An arginine on a helix of the target, an Arm DNA-binding domain-containing protein from Hymenobacter, stood out at the binding site: it met a glutamate, a leucine and a phenylalanine of the starting nanobody. Beside it ran a strand with backbone available for pairing.

Target sequence: MVTQFVLRTDKKDSVGRCPVHLVVYFDGVRLKCATGEKCKPADWNASRQEFRKSYPLPDDANALLARLTNDALAWWRKLRAEGEAPTVAGLRVALRPASVPEAVVVE

Starting nanobody: EVQLVESGGGLVQPGGSLRLSCTASGMEGSIISMGWYRQAPGNQRELAATITSGGTTKYADSVKGRFTISRDKNTVYLQMNSLKPEDTAVYYCHLALRLNEYFDVQYWGQGTQVTVSS

Here is the predicted structure of the unmutated complex.
Amino acid sequence: MVTQFVLRTDKKDSVGRCPVHLVVYFDGVRLKCATGEKCKPADWNASRQEFRKSYPLPDDANALLARLTNDALAWWRKLRAEGEAPTVAGLRVALRPASVPEAVVVE
Amino acid sequence: EVQLVESGGGLVQPGGSLRLSCTASGMEGSIISMGWYRQAPGNQRELAATITSGGTTKYADSVKGRFTISRDKNTVYLQMNSLKPEDTAVYYCHLALRLNEYFDVQYWGQGTQVTVSS
């Protein structure tokens, strides 16, 4: 399994911000996950795959990126321990967006 | 899970024709595009042709005018005419899906060999 963060400069908005996506590759599948973060290219460090200090709340944003990577790795390790094959559905569950808490959907 | 079933590859003489097909099954979400990538020995995988759900096509410059992509629901076809030795490659069916607002996914098939040789 290979993971990386990609700044989508081909998806630039009207104020010059580009979305950051997590890309996960396994078994001939390439899953892209929206992180919910977007920045101008100047705020992105492509070699370190993280936000620069010029980005608003960069420590919180970089913690989000680290959490997504850790969730994917934990999911992958669990599958290896259980001898199970990875699936897109399983990875989607492991990569749930942090900004939408499961327990808050109440009415 | 998604499955891609490819067919139509083989050995053909220069100037000949082949028709590739690929059927997708087990899909969730909506199709963004289907198409074909190819990889010759020692080269990186490259796009040959793609067709969007809306019918928009795109071709690599090296195949324009010779290859025609078409789609019928979950099946994509590549008609390859006037084949040249440089078209020799493994051709991979490609599927792009929109799963929801957070997730897109791409799949590649196992590949089918196309060999153009006299």
């Amino acid at each position: 399994m290979v993971t990386q963060f990609v700044l989508r400069t081909d998806k630039k908005d009207s104020v010059g911000r580009c979305p950051v996506h997590l890309v996960v590759y396994f078994d001939g599948v390439r899953l892209k996950c929206a992180t919910g973060e977007k920045c101008k290219p100047a705020d992105w460090n492509a070699s370190r795959q993280e936000f620069r200090k010029s980005y608003p709340l960069p420590d919180d944003a970089n913690a989000l990126l680290a959490r997504l990577t850790n969730d994917a790795l934990a999911w992958w390790r669990k599958l290896r321990a259980e001898g199970e094959a990875p699936t897109v559905a399983g990875l989607r569950v492991a990569l749930r967006p942090a900004s939408v808490p499961e327990a808050v959907v109440v009415e | 899970e998604v499955q891609l079933v490819e067919s139509g590859g083989g050995l053909v003489q220069p100037g000949g024709s082949l028709r590739l097909s690929c059927t997708a099954s087990g899909m969730e979400g909506s199709i963004i595009s289907m198409g074909w990538y190819r990889q010759a020995p020692g080269n990186q995988r490259e796009l040959a042709a793609t067709i969007t759900s809306g019918g928009t096509t795109k071709y690599a410059d090296s195949v324009k005018g010779r290859f025609t992509i078409s789609r019928d629901k979950n099946t994509v076809y590549l008609q390859m005419n006037s084949l040249k030795p440089e078209d020799t490659a493994v051709y991979y069916c490609h599927l792009a899906l929109r799963l929801n607002e957070y997730f897109d996914v791409q799949y590649w098939g196992q590949g089918t060999q196309v060999t153009v040789s006299s």

All structures and effects on binding were computed rather than measured. Residues were numbered sequentially along each chain, without an antibody scheme.

That arginine was the target's Arg92, and its partners were Glu28 in CDR1 and Leu99 and Phe103 in CDR3. The binder's Tyr102, Asp104, Gln106 and Trp108 paired backbone to backbone with target Ala34, Lys32, Arg30 and Gly28, respectively. This design served as the first lead.

With aspartate in place of Glu101 and phenylalanine in place of Val105, both in CDR3, the first variant ranked far worse. Glu101 had only grazed target Ala34, whereas Val105 had rested against target Leu31. No reliable pose emerged. A ring may have been too bulky at 105, but neither change was tested alone.

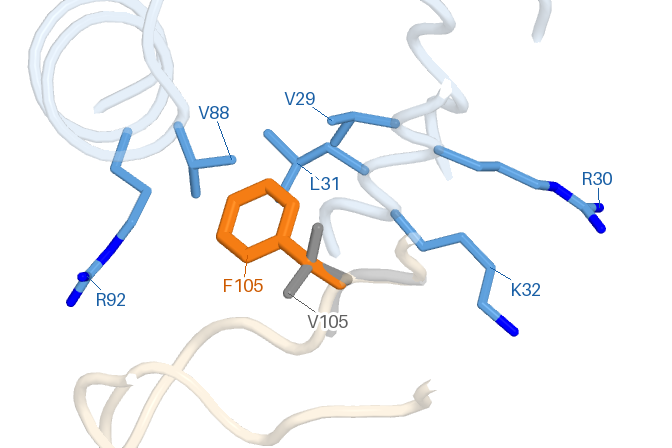
Phenylalanine in place of Val105, overlaid on the lead's pose near target Leu31, with the old side chain gray, the new one orange and target residues blue. These views use one predicted model apiece and draw its polar contacts as dashes; the discussion ignores those that don't recur across predictions.

Tyrosine in place of Asn100, together with glutamate in place of Phe103, also ranked far worse. Asn100 had scarcely reached target Arg92, but Phe103 had nestled among target Leu31, Cys33, Arg92 and Leu95. The variant could not be placed with confidence, plausibly because a carboxylate suited that largely nonpolar pocket poorly, although the tyrosine may have contributed.

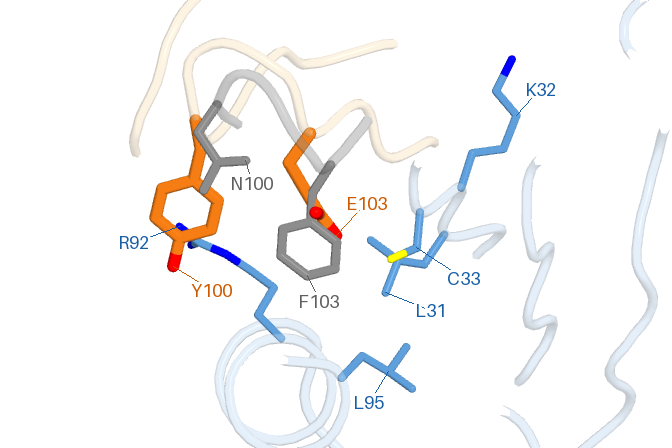
Glutamate in place of Phe103 and tyrosine in place of Asn100, overlaid on the lead's pose near target Leu31, Cys33 and Arg92.

A variant carrying lysine in place of Leu99 and leucine in place of Tyr102 ranked far worse. Leu99 had lain against target Arg92, and Tyr102 had paired with target Ala34 through its backbone. The new pose was uncertain, leaving repulsion between the lysine and Arg92 as only one possible cause.

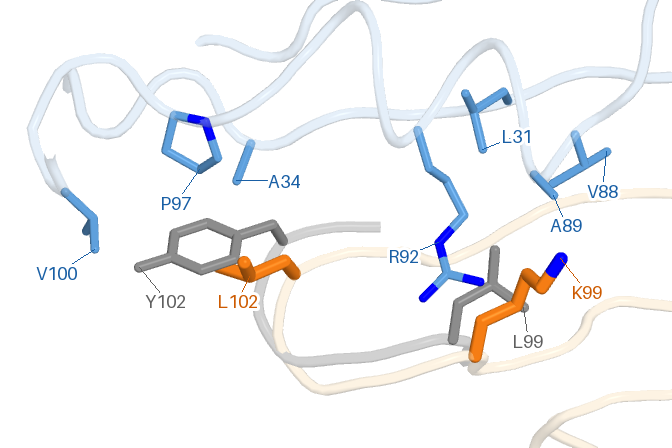
Leucine in place of Tyr102 and lysine in place of Leu99, overlaid on the lead's pose near target Ala34 and Arg92.

On its own, tryptophan in place of Phe103 ranked far worse and gave no dependable pose. Since the side chain remained aromatic, the pocket between target Leu31, Cys33, Arg92 and Leu95 probably selected for size and shape as well.

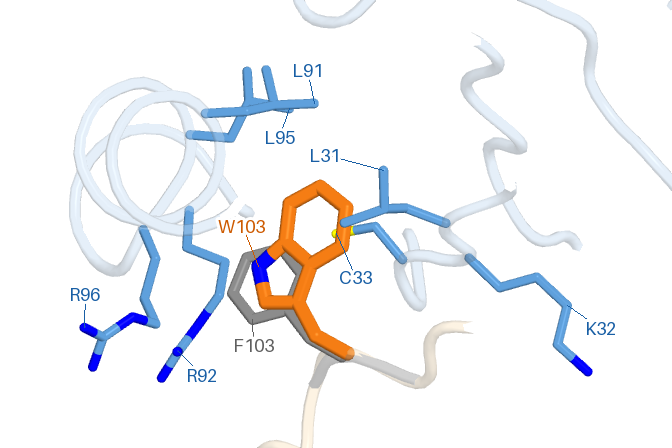
Tryptophan in place of Phe103, with target Leu31, Cys33, Arg92 and Leu95.

Histidine in place of Asp104 likewise ranked far worse. The aspartate had paired with the backbone of target Lys32 and leaned against that residue, while the variant had no well-defined placement. An acid may have suited the neighbouring positive charge, though no salt bridge had been seen.

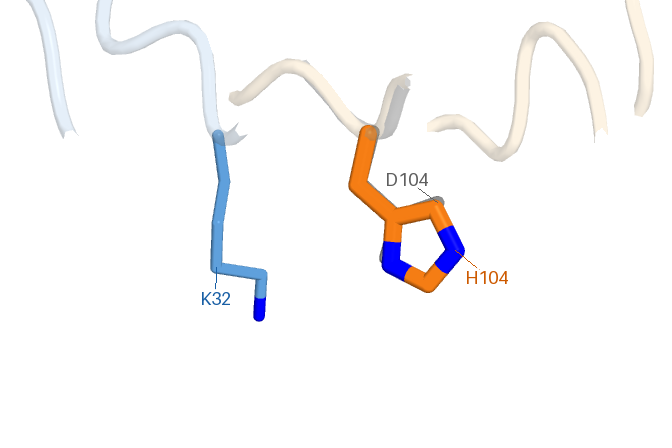
Histidine in place of Asp104, with target Lys32.

With phenylalanine in place of Tyr107, the design ranked far worse. The tyrosine had covered target Val29 and Val88, and removing just its hydroxyl left the pose unresolved. Those nonpolar contacts did not explain so large a loss.

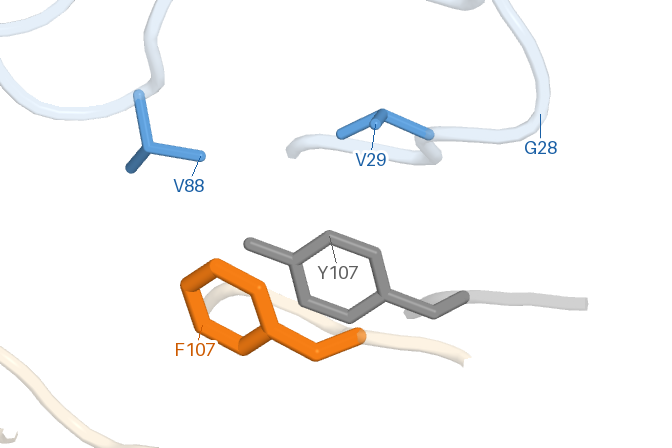
Phenylalanine in place of Tyr107, with target Gly28, Val29 and Val88.

Tryptophan in place of both Leu99 and Phe103 ranked far worse. Both original side chains had touched target Arg92, and no trustworthy arrangement replaced theirs. The change at 103 had already been costly alone, so this variant said little about position 99.

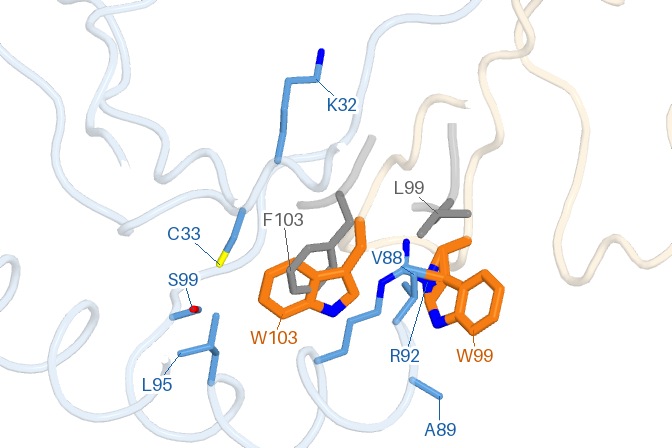
Tryptophans in place of Leu99 and Phe103, with target Cys33, Val88, Arg92 and Leu95.

Combining phenylalanine in place of Tyr102 with lysine in place of Asp104 gave a variant that ranked far worse. The original residues had paired with target Ala34 and Lys32, but the new contacts could not be assigned. A lysine beside Lys32 may have been repelled, though its effect was not isolated.

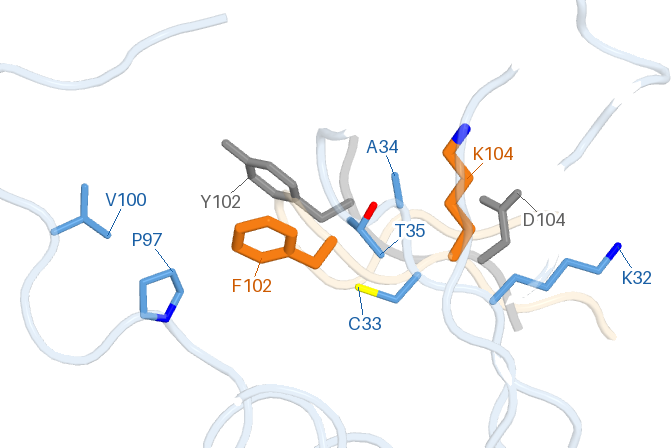
Phenylalanine in place of Tyr102 and lysine in place of Asp104, with target Lys32 and Ala34.

Leucine in place of Val105, with aspartate in place of Tyr107, ranked far worse, and the starting design remained the current lead. The valine and tyrosine had together covered target Leu31, Val29 and Val88, whereas the variant lacked a credible pose. Either extra bulk at 105 or a charge against this hydrophobic surface could have been responsible.

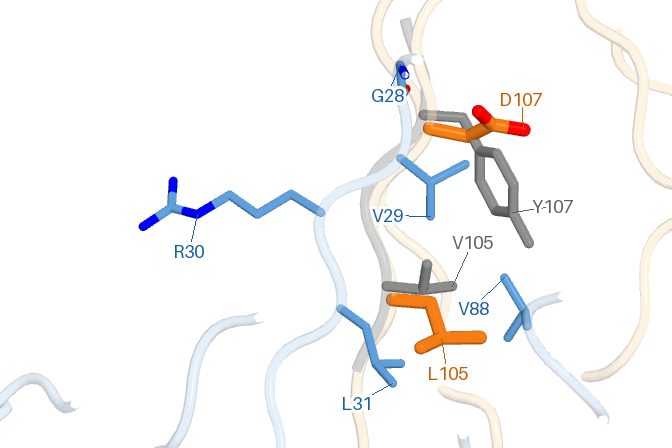
Leucine in place of Val105 and aspartate in place of Tyr107, overlaid on the lead's pose near target Val29, Leu31 and Val88.

Arginine in place of Tyr102 ranked far better and became the current lead. It kept the backbone pairing with target Ala34, settled against target Cys33 and Pro97, and added hydrogen bonds to the backbone of target Ala34 and Leu95. Arginine is long and rich in hydrogen-bond donors, and the gain probably came from bridging the strand and the adjacent loop through their carbonyl groups.

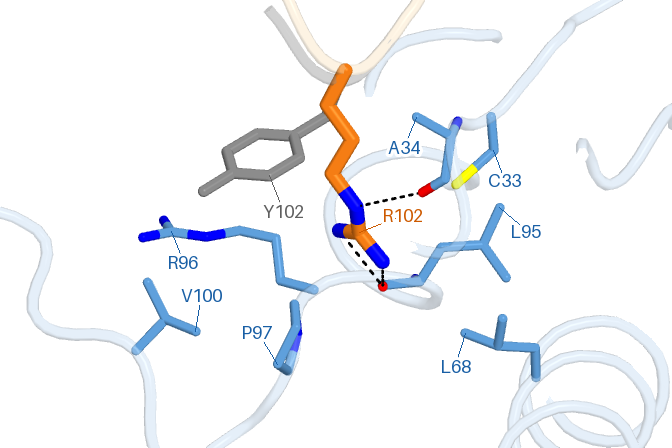
Arginine in place of Tyr102, with target Cys33, Ala34, Leu95 and Pro97.

On that background, aspartate in place of Gln106 ranked better and was carried forward. Like the glutamine, it paired with the backbone of target Arg30 and lay against it, but it also formed salt bridges with target Arg30 and Lys32. Complementing this basic face of the strand was the likely benefit.

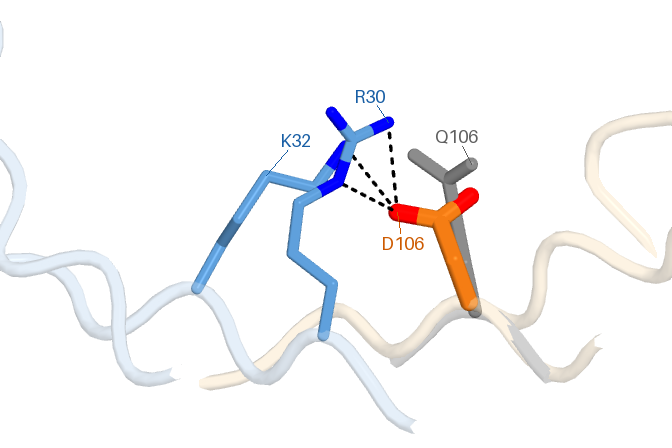
Aspartate in place of Gln106, with target Arg30 and Lys32.

Tyrosine in place of Arg102, with glutamate in place of Asp106, ranked worse than the current lead. Glutamate preserved the salt bridges. Tyrosine retained the pairing with target Ala34 but lost the hydrogen bond to target Leu95 and the contact with Pro97, while binder Asp104 no longer leaned on target Lys32. This pointed toward the missing arginine, without excluding a cost from the longer acid.

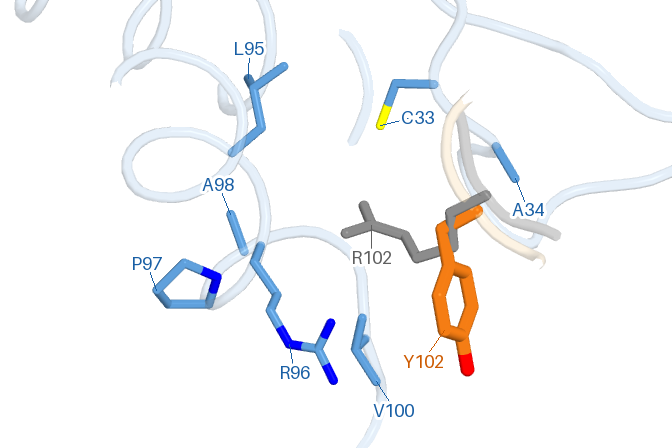
Tyrosine in place of Arg102, with target Ala34, Leu95 and Pro97.

A variant with tyrosine in place of Leu99 and tryptophan in place of Tyr107 ranked better and took over as the current lead. Tyr99 kept the contact with target Arg92 and also reached Val88, while Trp107 still covered target Val29 and Val88. Elsewhere, binder Glu1 and Val105 gained contact with Val88, and Glu1 hydrogen-bonded to the backbone of target Ala89, although binder Asp104 lost its packing against Lys32. Fuller burial of Val88 may have explained the gain, which could not be credited to either change alone.

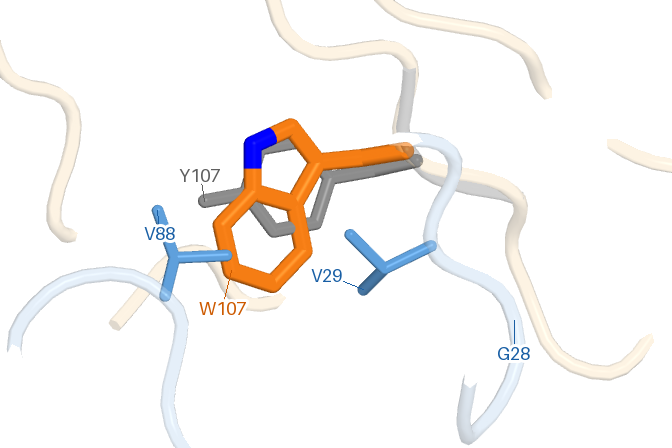
Tryptophan in place of Tyr107, with target Gly28, Val29 and Val88.

With tyrosine in place of Asp104 and leucine in place of Val105, the design ranked far worse. Asp104 had paired with target Lys32, and Val105 had fitted against target Leu31 and Val88. No convincing pose was found. Larger side chains may have disturbed the middle of the paired segment, consistent with the earlier variants at both positions.

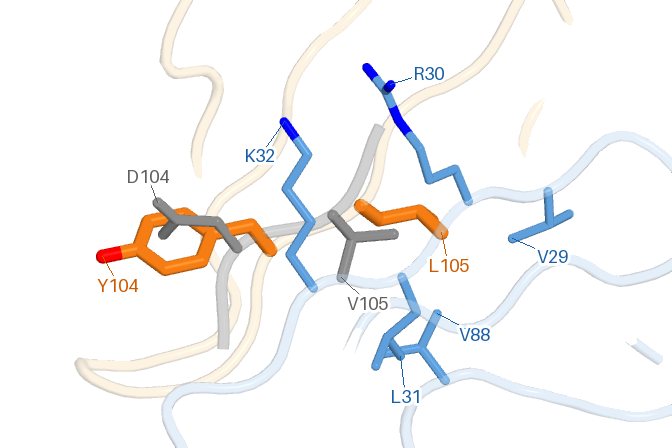
Tyrosine in place of Asp104 and leucine in place of Val105, with target Leu31, Lys32 and Val88.

Tyrosine in place of Arg102 and glutamate in place of Asp106, now applied to the lead containing Tyr99 and Trp107, ranked far worse. The salt bridges again survived. Tyrosine touched the target's Val100 but gave up the hydrogen bonds to the backbone of target Leu95 and Arg96, along with the Pro97 contact. Losing this hold on the loop again seemed the likelier cause.

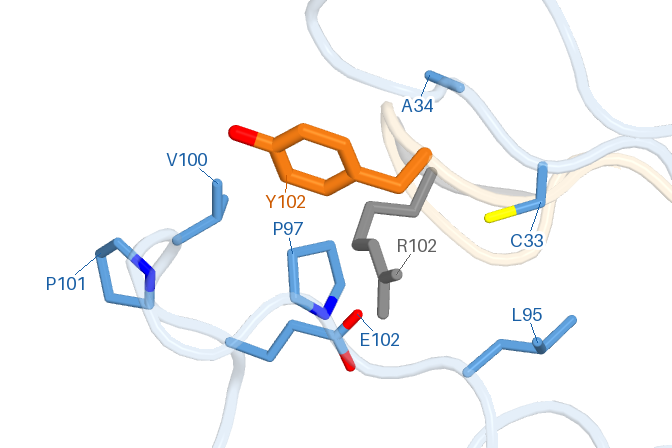
Tyrosine in place of Arg102, with target Ala34, Leu95, Pro97 and Val100.

Serine in place of Asp106 ranked far worse. Backbone pairing with target Arg30 persisted, but the packing against it and the salt bridges to Arg30 and Lys32 disappeared. Binder Trp108 also lost contact with Arg30, and Glu1 lost its bond to target Ala89, while binder Arg102 gained packing against target Ala34. This single change suggested that the acidic side chain mattered well beyond the backbone pairing.

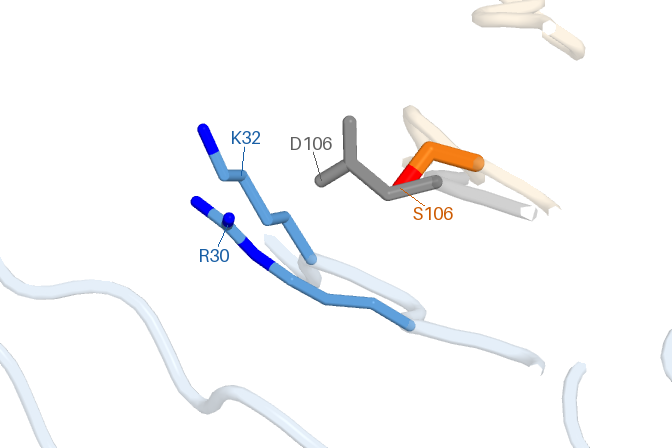
Serine in place of Asp106, with target Arg30 and Lys32.

The best design overall carried tyrosine in place of Leu99, arginine in place of Tyr102, aspartate in place of Gln106 and tryptophan in place of Tyr107. It ranked far better than the start, and its interface was predicted with confidence, although binder Arg98 sat near the similarly charged target Lys11.

Final nanobody: EVQLVESGGGLVQPGGSLRLSCTASGMEGSIISMGWYRQAPGNQRELAATITSGGTTKYADSVKGRFTISRDKNTVYLQMNSLKPEDTAVYYCHLALRYNERFDVDWWGQGTQVTVSS

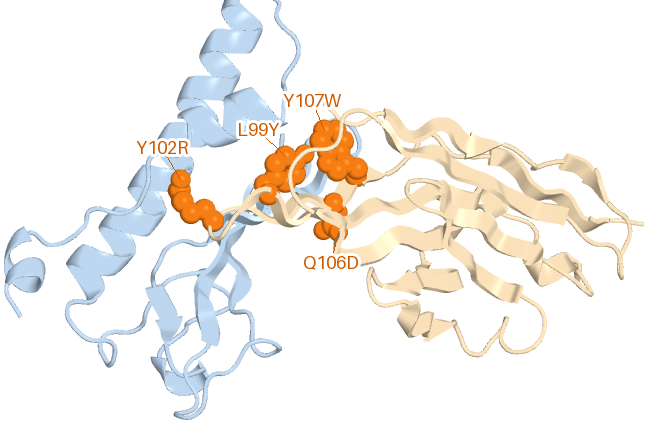
The whole final complex, with the target pale blue, the binder pale orange and the side chains that differ from the start as orange spheres.

Taken together, the predictions favored a CDR3 that paired along the target's backbone from Gly28 to Ala34 and matched both faces of that strand. On the basic face, they favored aspartate at binder position 106 for target Arg30 and Lys32, with Asp104 retained. On the nonpolar face, they favored Phe103 in the pocket beside target Arg92, a compact Val105, and Tyr99 and Trp107 together around target Val88. At 102 they favored arginine, which reached the backbone of the target loop at Leu95 and Arg96. The clearest changes to avoid were tryptophan at 103, histidine at 104, serine at 106 and phenylalanine at 107. Charges at 99, 103 or 107 and added bulk at 105 were also disfavored, though they were tested only alongside other changes.